# Mutating an antibody Fv against an acyl-CoA thioester hydrolase

The binder covers a patch of an Actinomycetes acyl-CoA thioester hydrolase formed by several strands, a lysine-bearing turn, and a loop leading into the C-terminal helix. This surface mixes small hydrophobic side chains with charges and exposed backbone. All structures and outcomes here are computed predictions, untested by experiment.

Target: MTTVYEFTPRYLEVDMQGVMFNGWYLTYVDEAMTHFIDTRGVPYSRWQELGVDVQLAHADLDWKAGIGFGDRVQVPVRTTRIGTKSFTLEFEFRRGEDVACAVSVVYVVVSADGSGSTAIPPEIAAAIG

Starting Fv: VH: QVQLVQSGAEVKKPGASVKVSCKAFGYTFTEYYMHWVRQAPGQGLEWVGWILPEYGMTNYAQKFQGRVTMTRDTSISTAYMELSRLRSDDTAVYYCARDTGKNGTMGIWGQGTMVTVSS VL: DIQMTQSPSSVSASVGDRVTIACRASESVFNDLNWYQQRPGKAPQLLIYAASNLASGVPSRFSGSGSGTDFTLTINSLQPEDFATYYCQQDLESPVTFGGGTKLEIK

Structure prediction before any mutation:
Amino acid sequence: MTTVYEFTPRYLEVDMQGVMFNGWYLTYVDEAMTHFIDTRGVPYSRWQELGVDVQLAHADLDWKAGIGFGDRVQVPVRTTRIGTKSFTLEFEFRRGEDVACAVSVVYVVVSADGSGSTAIPPEIAAAIG
Amino acid sequence: QVQLVQSGAEVKKPGASVKVSCKAFGYTFTEYYMHWVRQAPGQGLEWVGWILPEYGMTNYAQKFQGRVTMTRDTSISTAYMELSRLRSDDTAVYYCARDTGKNGTMGIWGQGTMVTVSS
Amino acid sequence: DIQMTQSPSSVSASVGDRVTIACRASESVFNDLNWYQQRPGKAPQLLIYAASNLASGVPSRFSGSGSGTDFTLTINSLQPEDFATYYCQQDLESPVTFGGGTKLEIK
């Protein structure tokens, strides 16, 4: 099941050249990730119940085109890798069929008690896989 | 008390398949990842993949994709690894290994199953 | 895939010696690095987890250190039972990968 997050850039997010400033892409990635786990039935509150949290370990952004004020942006999200303690999500910022930015993020699962990284809980691994 | 007991040694011809079993004792089988690791004679350790017993979800190393199938029977707390289209370089000891809990490390190992592929 | 490189591939040492084994990851694994001991004809046994934590029942002469890409296993005052092969292994990402091993031999 493909999960798609949608947004339209707000006025303050667009720079003087009429395009969304590069820093806002990661903010929208975080919102798209939140929507992804919600849609998959493992919202952040469920991660907390299971005693885990998640941290970004690496992000790779490939800007291909600008996104302007008033653009309707769709962000399909998919899982491309599930490891033992980490997983990778890919995000495509799309204007219609055109990919404006391709993003790949590696997430690491950590124990909520601060003891370090831990295995992805089986329920979560199944939901995002 | 936690223990993994594997099926006995197998001798197979090239092109055949082998199915190794790993029976779990002393813990709730469905709560932990089960890994499979192999070791060819005189060689290092090579990860084959894992299974999540409750869900049947699997993850295989790319070199085994298409030839390996991991399954389980939760009613008898047993994991299985089947490797098809065997060739001589599949000769190895095959281990099952359970994670140690929150850290996901392979701390509990089966005794190993020798699979010999020869004509 | 994250490649794990161990050095040396073998080492000769005497009972009582201090031995150091190195492991390098091709990219950061944070502290998700484990060490295993394998005696001839036996299954591997977990020795060190999360870079520096001794597994249950492991003697204090073993220690692990490092983070990111560079890791070290140290054995102080070698004992006869320590002559084995040692493997590092990352478990951050799939595929799980092992180092090539270090065989510790009696001199």
């Amino acid at each position: 099941m493909t999960t798609v997050y949608e947004f339209t850039p707000r006025y303050l997010e667009v720079d003087m050249q009429g395009v969304m400033f590069n820093g806002w892409y990661l903010t929208y990635v975080d919102e798209a990730m939140t929507h992804f786990i919600d849609t998959r039935g493992v919202p952040y509150s469920r991660w907390q119940e299971l005693g885990v949290d998640v941290q970004l370990a690496h992000a790779d952004l490939d800007w291909k085109a600008g996104i302007g004020f008033g653009d309707r942006v769709q962000v399909p999200v998919r899982t491309t890798r599930i490891g033992t303690k980490s997983f990778t999500l890919e995000f495509e910022f799309r204007r219609g069929e055109d990919v404006a930015c391709a993003v790949s993020v590696v997430y690491v699962v950590v124990s909520a008690d601060g003891s370090g990284s831990t295995a992805i809980p089986p329920e979560i691994a199944a939901a995002i896989g | 008390q936690v223990q993994l007991v594997q099926s006995g040694a197998e001798v197979k011809k090239p092109g055949a398949s082998v199915k190794v079993s790993c029976k779990a004792f002393g813990y709730t089988f469905t709560e932990y990842y089960m890994h499979w690791v192999r070791q060819a004679p005189g060689q290092g350790l090579e990860w084959v993949g894992w299974i999540l017993p409750e869900y049947g979800m699997t993850n295989y190393a790319q070199k085994f994709q298409g030839r390996v199938t991991m399954t389980r029977d939760t009613s008898i707390s047993t994991a299985y690894m089947e490797l098809s289209r065997l060739r001589s370089d599949d000769t190895a000891v095959y281990y099952c290994a359970r994670d140690t809990g929150k850290n996901g490390t392979m701390g509990i190992w089966g005794q190993g199953t020798m699979v010999t592929v020869s004509s | 895939d994250i490649q794990m490189t161990q050095s040396p591939s073998s080492v000769s040492a005497s009972v009582g010696d201090r031995v150091t084994i190195a492991c390098r990851a091709s990219e950061s694994v944070f502290n998700d690095l484990n060490w295993y001991q394998q005696r001839p004809g036996k299954a591997p046994q977990l020795l060190i987890y999360a870079a520096s934590n001794l597994a249950s029942g492991v003697p204090s002469r073993f220690s692990g250190s490092g983070s990111g890409t560079d890791f070290t296993l140290t054995i102080n005052s070698l004992q006869p039972e320590d002559f084995a092969t040692y493997y590092c292994q990352q478990d951050l990402e799939s595929p799980v990968t092992f180092g090539g091993g270090t065989k510790l031999e009696i001199k």

Numbering is sequential along each chain. Binder residues are labelled heavy or light, and all others belong to the target. Each mutant is compared with the parent sequence, the best design so far.

## Heavy M57Q

Heavy Met57, in CDR-H2, rests against target Ile82 and Ala125. With glutamine here, the modelled interface deteriorates, and methionine stays. The mutant cannot be placed reliably on the target, so lost hydrophobic packing is only a plausible explanation.

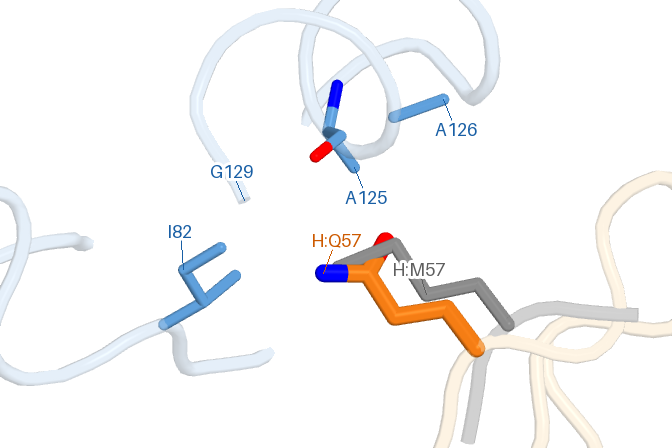
Heavy M57Q near target Ile82, Ala125 and Ala126, with the old side chain gray, the new one orange and target residues blue. These views use one predicted model apiece and draw its polar contacts as dashes; some don't hold up in repeat predictions, and the text doesn't count them.

## Light V96D

Light Val96, in CDR-L3, only grazes Thr84. Aspartate improves the modelled interface greatly and joins the parent sequence. It too merely grazes Thr84, but heavy Trp50 gains a hydrogen bond to that residue, while light Leu92 loses a backbone hydrogen bond with Lys85. The benefit may be indirect, since the aspartate's own contacts do not explain it.

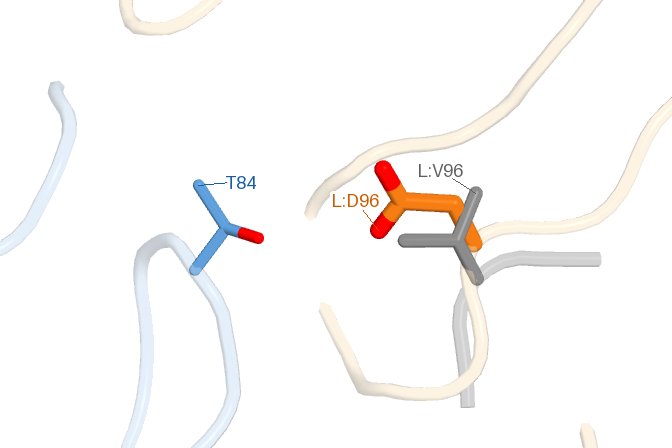
Light V96D beside target Thr84.

## Light E93F/S94D

In CDR-L3, light Glu93 brushes Arg81, Ser86 and Val106, and light Ser94 skims Arg81 through Thr84. The modelled interface improves, and both mutations are carried forward.

Light Phe93 packs against Ala57 and Val106, while light Phe30 leaves Ala57. Light Asp94 lies against Gly83 and holds Arg81 through a salt bridge and a backbone hydrogen bond. Hydrophobic cover and charge pairing could both help, but their shares cannot be separated.

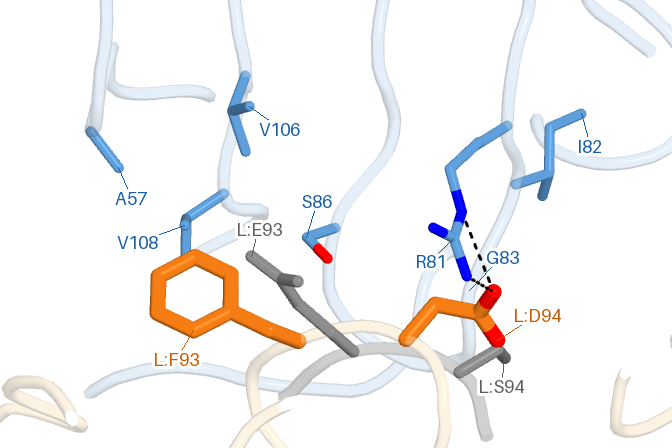
Light E93F/S94D with target Ala57, Arg81, Gly83 and Val106.

## Light F93I/D96V

Light Phe93 covers Ala57 and Val106, while light Asp96 hardly reaches Thr84. Replacing both makes the modelled interface deteriorate sharply, so the parent sequence stands. Light Ile93 makes only glancing contacts, light Val96 has no steady partner, and light Asp94 loses its salt bridge. Undoing the favorable V96D probably contributes, as may removing the ring.

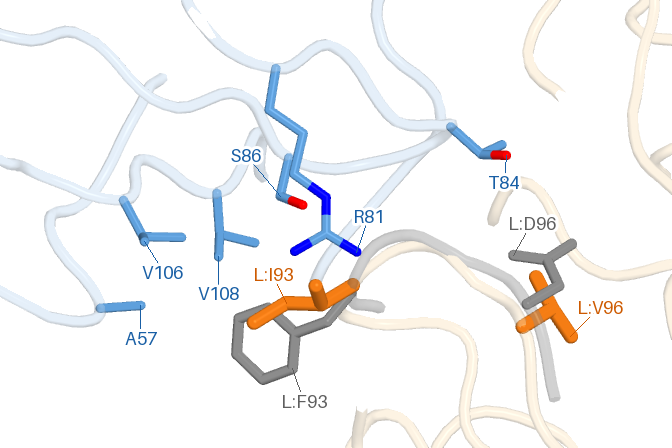
Light F93I/D96V with target Ala57, Arg81, Thr84 and Val106.

## Heavy M57Q with the altered light chain

Heavy Met57 still lies against Ile82 and Ala125. In this background the modelled interface deteriorates greatly, and the mutation is dropped. Heavy Gln57 contacts Ala126 and hydrogen-bonds to the backbone of Ala125 and Ala126, but leaves Ile82. Heavy Trp50 also loses its bond to Thr84. The new hydrogen bonds apparently fail to make up for the lost packing.

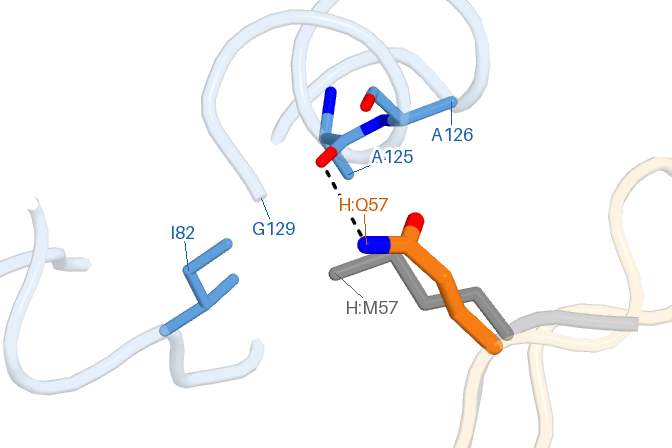
Heavy M57Q with target Ile82, Ala125 and Ala126.

## Heavy N103E and light F93I/D94T

Heavy Asn103, in CDR-H3, makes a backbone hydrogen bond to Lys85. Light Phe93 covers Ala57 and Val106, and light Asp94 pairs with Arg81. The modelled interface deteriorates, and none of the three mutations is kept.

Heavy Glu103 and light Thr94 preserve the backbone bonds, but neutral threonine cannot form the salt bridge, and light Ile93 only brushes the target. These light-chain losses are likely causes, though neither is isolated.

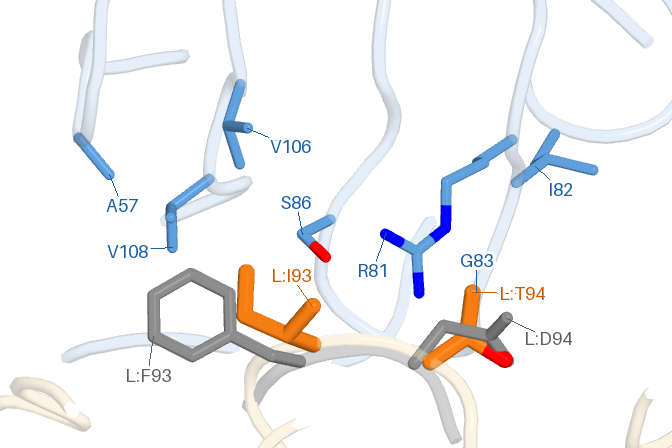
Light F93I/D94T with target Ala57, Arg81, Gly83 and Val106.

## Heavy M57I/G104A

Heavy Met57 spans Ile82 and Ala125, while heavy Gly104, in CDR-H3, skims Thr84, Lys85 and Ala119. This pair makes the modelled interface deteriorate and is discarded. Heavy Ala104 gains packing against Lys85 and Ala119, but heavy Ile57 meets only Ala126. The shorter, branched isoleucine may be unable to reach Ile82, although losing glycine's flexibility could also matter.

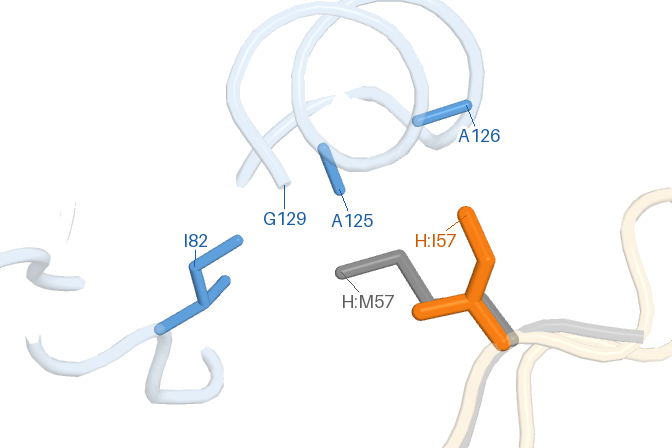
Heavy M57I with target Ile82, Ala125 and Ala126.

## Heavy L52I/G101D and light F30R

Heavy Leu52 (CDR-H2) sits on Pro122, heavy Gly101 (CDR-H3) grazes Thr118 and Ala119, and light Phe30 (CDR-L1) now lacks a steady contact. The modelled interface improves, and all three mutations enter the parent sequence.

Heavy Ile52 stays on Pro122, heavy Asp101 has no consistent partner, and light Arg30 hydrogen-bonds to Gln55. Heavy Asn103 loses its bond to Lys85. Arginine's long polar reach is a possible reason for the gain, but the credit belongs to the set.

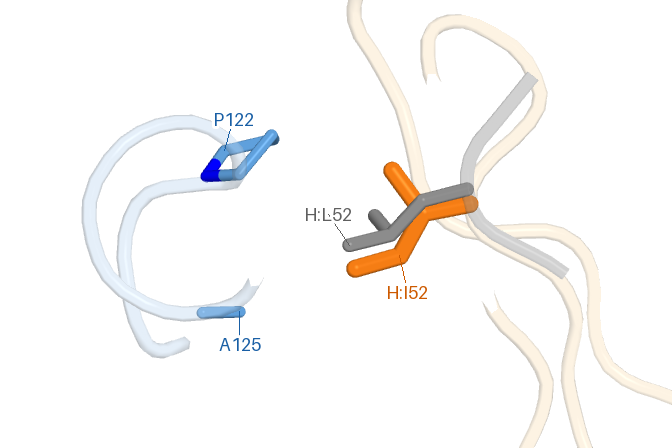
Heavy L52I with target Pro122 and Ala125.

## Light D94E

Light Asp94 engages Arg81 and lies against Gly83. Lengthening it by one methylene makes the modelled interface deteriorate, so aspartate remains. Light Glu94 keeps the same interactions, including the salt bridge, and light Phe93 adds contact with Ser86. The contacts do not explain this outcome; perhaps the longer chain is harder to accommodate.

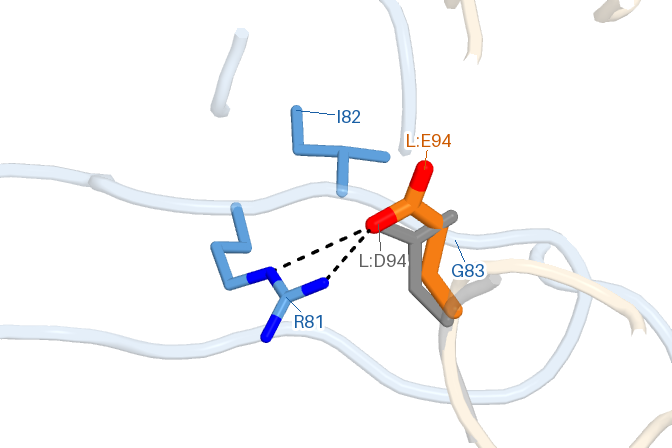
Light D94E with target Arg81, Ile82 and Gly83.

## Heavy W50S/N59Q and light D96S

In CDR-H2, heavy Trp50 covers Ile82 and Gly83 and hydrogen-bonds to Thr84, while heavy Asn59 bonds to the Ile82 backbone. Light Asp96 grazes Thr84. The modelled interface deteriorates, leaving the parent sequence unchanged.

Heavy Gln59 keeps the bond and adds packing against Ile82, but neither serine holds a target contact. Gains elsewhere, including heavy His35 against Thr84, seem insufficient to offset removing the indole and the aspartate.

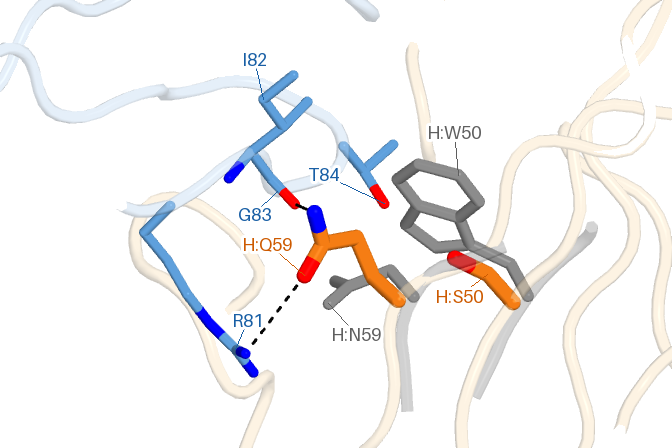
Heavy W50S/N59Q with target Ile82, Gly83 and Thr84.

## Heavy Y33W

Heavy Tyr33, in CDR-H1, contacts Thr84 and Pro122 and hydrogen-bonds to the Ile120 backbone. With tryptophan the modelled interface deteriorates, and tyrosine is retained. The larger ring touches Gly83, Thr84, Ile120 and Ala125, but the bond to Ile120 disappears, as does that between heavy Trp50 and Thr84. Broader packing seems a poor trade for these polar contacts.

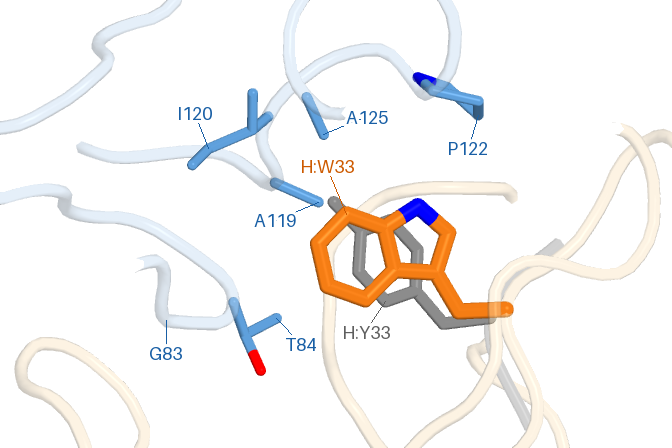
Heavy Y33W with target Gly83, Thr84, Ile120, Pro122 and Ala125.

## Light L92N/F93Y

Light Leu92, in CDR-L3, rests on Val108 and makes a backbone hydrogen bond to Ser86, while light Phe93 covers Ala57 and Val106. The modelled interface deteriorates severely, and the mutant is set aside. Light Asn92 keeps the bond but loses Val108, and light Tyr93 retains only Val106. Added polarity probably suits this hydrophobic patch poorly.

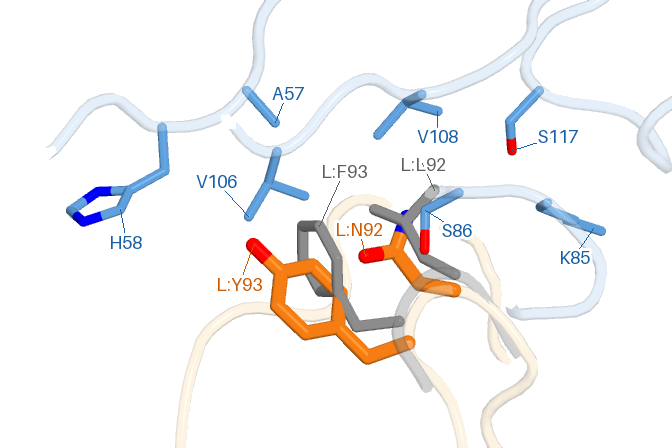
Light L92N/F93Y with target Ala57, Ser86, Val106 and Val108.

## Heavy I52M and light L92Q/D94E

Heavy Ile52 touches Pro122, light Leu92 engages Ser86 and Val108, and light Asp94 meets Arg81 and Gly83. Together the mutations make the modelled interface deteriorate greatly, and none is adopted.

Heavy Met52 stays on Pro122. Light Gln92 keeps Val108 but bonds to Ser117 instead of Ser86, light Glu94 lets go of Arg81, and heavy Trp50 and heavy Met57 both leave Ile82. The fit around the turn appears disturbed, with D94E, unfavorable alone, a likely contributor.

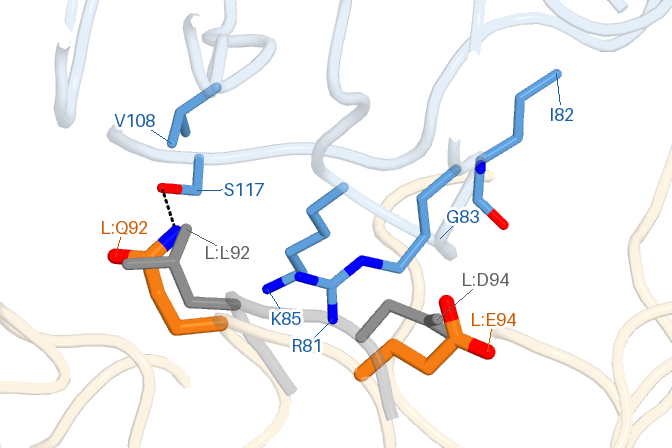
Light L92Q/D94E with target Arg81, Gly83, Val108 and Ser117.

## Heavy W50L/Y55H and light D32Q

Heavy Trp50 engages Ile82 through Thr84, and heavy Tyr55 (CDR-H2) lies across Pro122, Glu123 and Ala126. Light Asp32 (CDR-L1) forms a salt bridge with Lys85 and a hydrogen bond to Ser117. The modelled interface deteriorates sharply, and the parent sequence is kept. No dependable binding geometry emerges, so the new contacts are unknown. Losing two large rings and a charge at once may remove too much support.

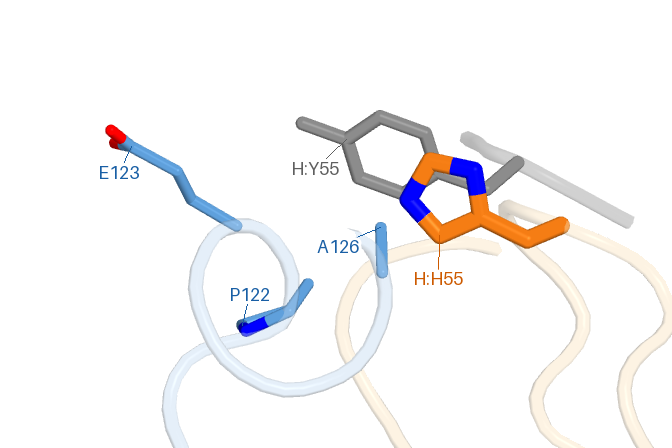
Heavy Y55H with target Pro122, Glu123 and Ala126.

## The resulting design

The best design carries heavy L52I/G101D and light F30R/E93F/S94D/V96D. Its modelled interface improves greatly on the starting one and is predicted with confidence.

Final Fv: VH: QVQLVQSGAEVKKPGASVKVSCKAFGYTFTEYYMHWVRQAPGQGLEWVGWIIPEYGMTNYAQKFQGRVTMTRDTSISTAYMELSRLRSDDTAVYYCARDTDKNGTMGIWGQGTMVTVSS VL: DIQMTQSPSSVSASVGDRVTIACRASESVRNDLNWYQQRPGKAPQLLIYAASNLASGVPSRFSGSGSGTDFTLTINSLQPEDFATYYCQQDLFDPDTFGGGTKLEIK

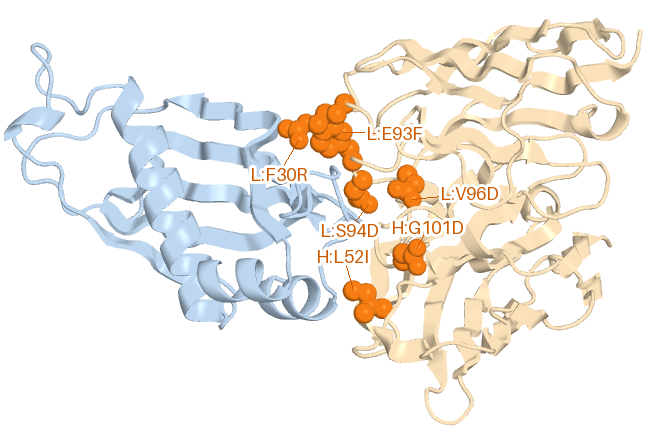
The final complex, with the target pale blue, the binder pale orange and side chains that differ from the start as orange spheres.

## What this target wants from a binder

The predictions favor short acidic side chains around the target's basic residues: light Asp32 and light Asp91 at Lys85, and light Asp94 at Arg81. They also strongly favor aspartate over valine at light 96, despite little direct contact. Hydrophobic light Leu92 and light Phe93 suit the patch of Ala57, Val106 and Val108. Light Arg30 reaches Gln55, though it is favored only as part of a set.

On the heavy chain, the favored design places Tyr33, Trp50 and Asn59 where they can hydrogen-bond to the target's turn and exposed backbone. Heavy Ile52 and heavy Tyr55 cover the helix, and the long, nonpolar heavy Met57 bridges Ile82 and Ala125.

Single mutants argue against glutamine at heavy 57, tryptophan at heavy 33 and glutamate at light 94. Combined mutants suggest also avoiding polar residues at light 92, replacements for light Phe93 and smaller residues at heavy 50. In these predictions, extra contacts tend not to pay when they displace well-matched ones.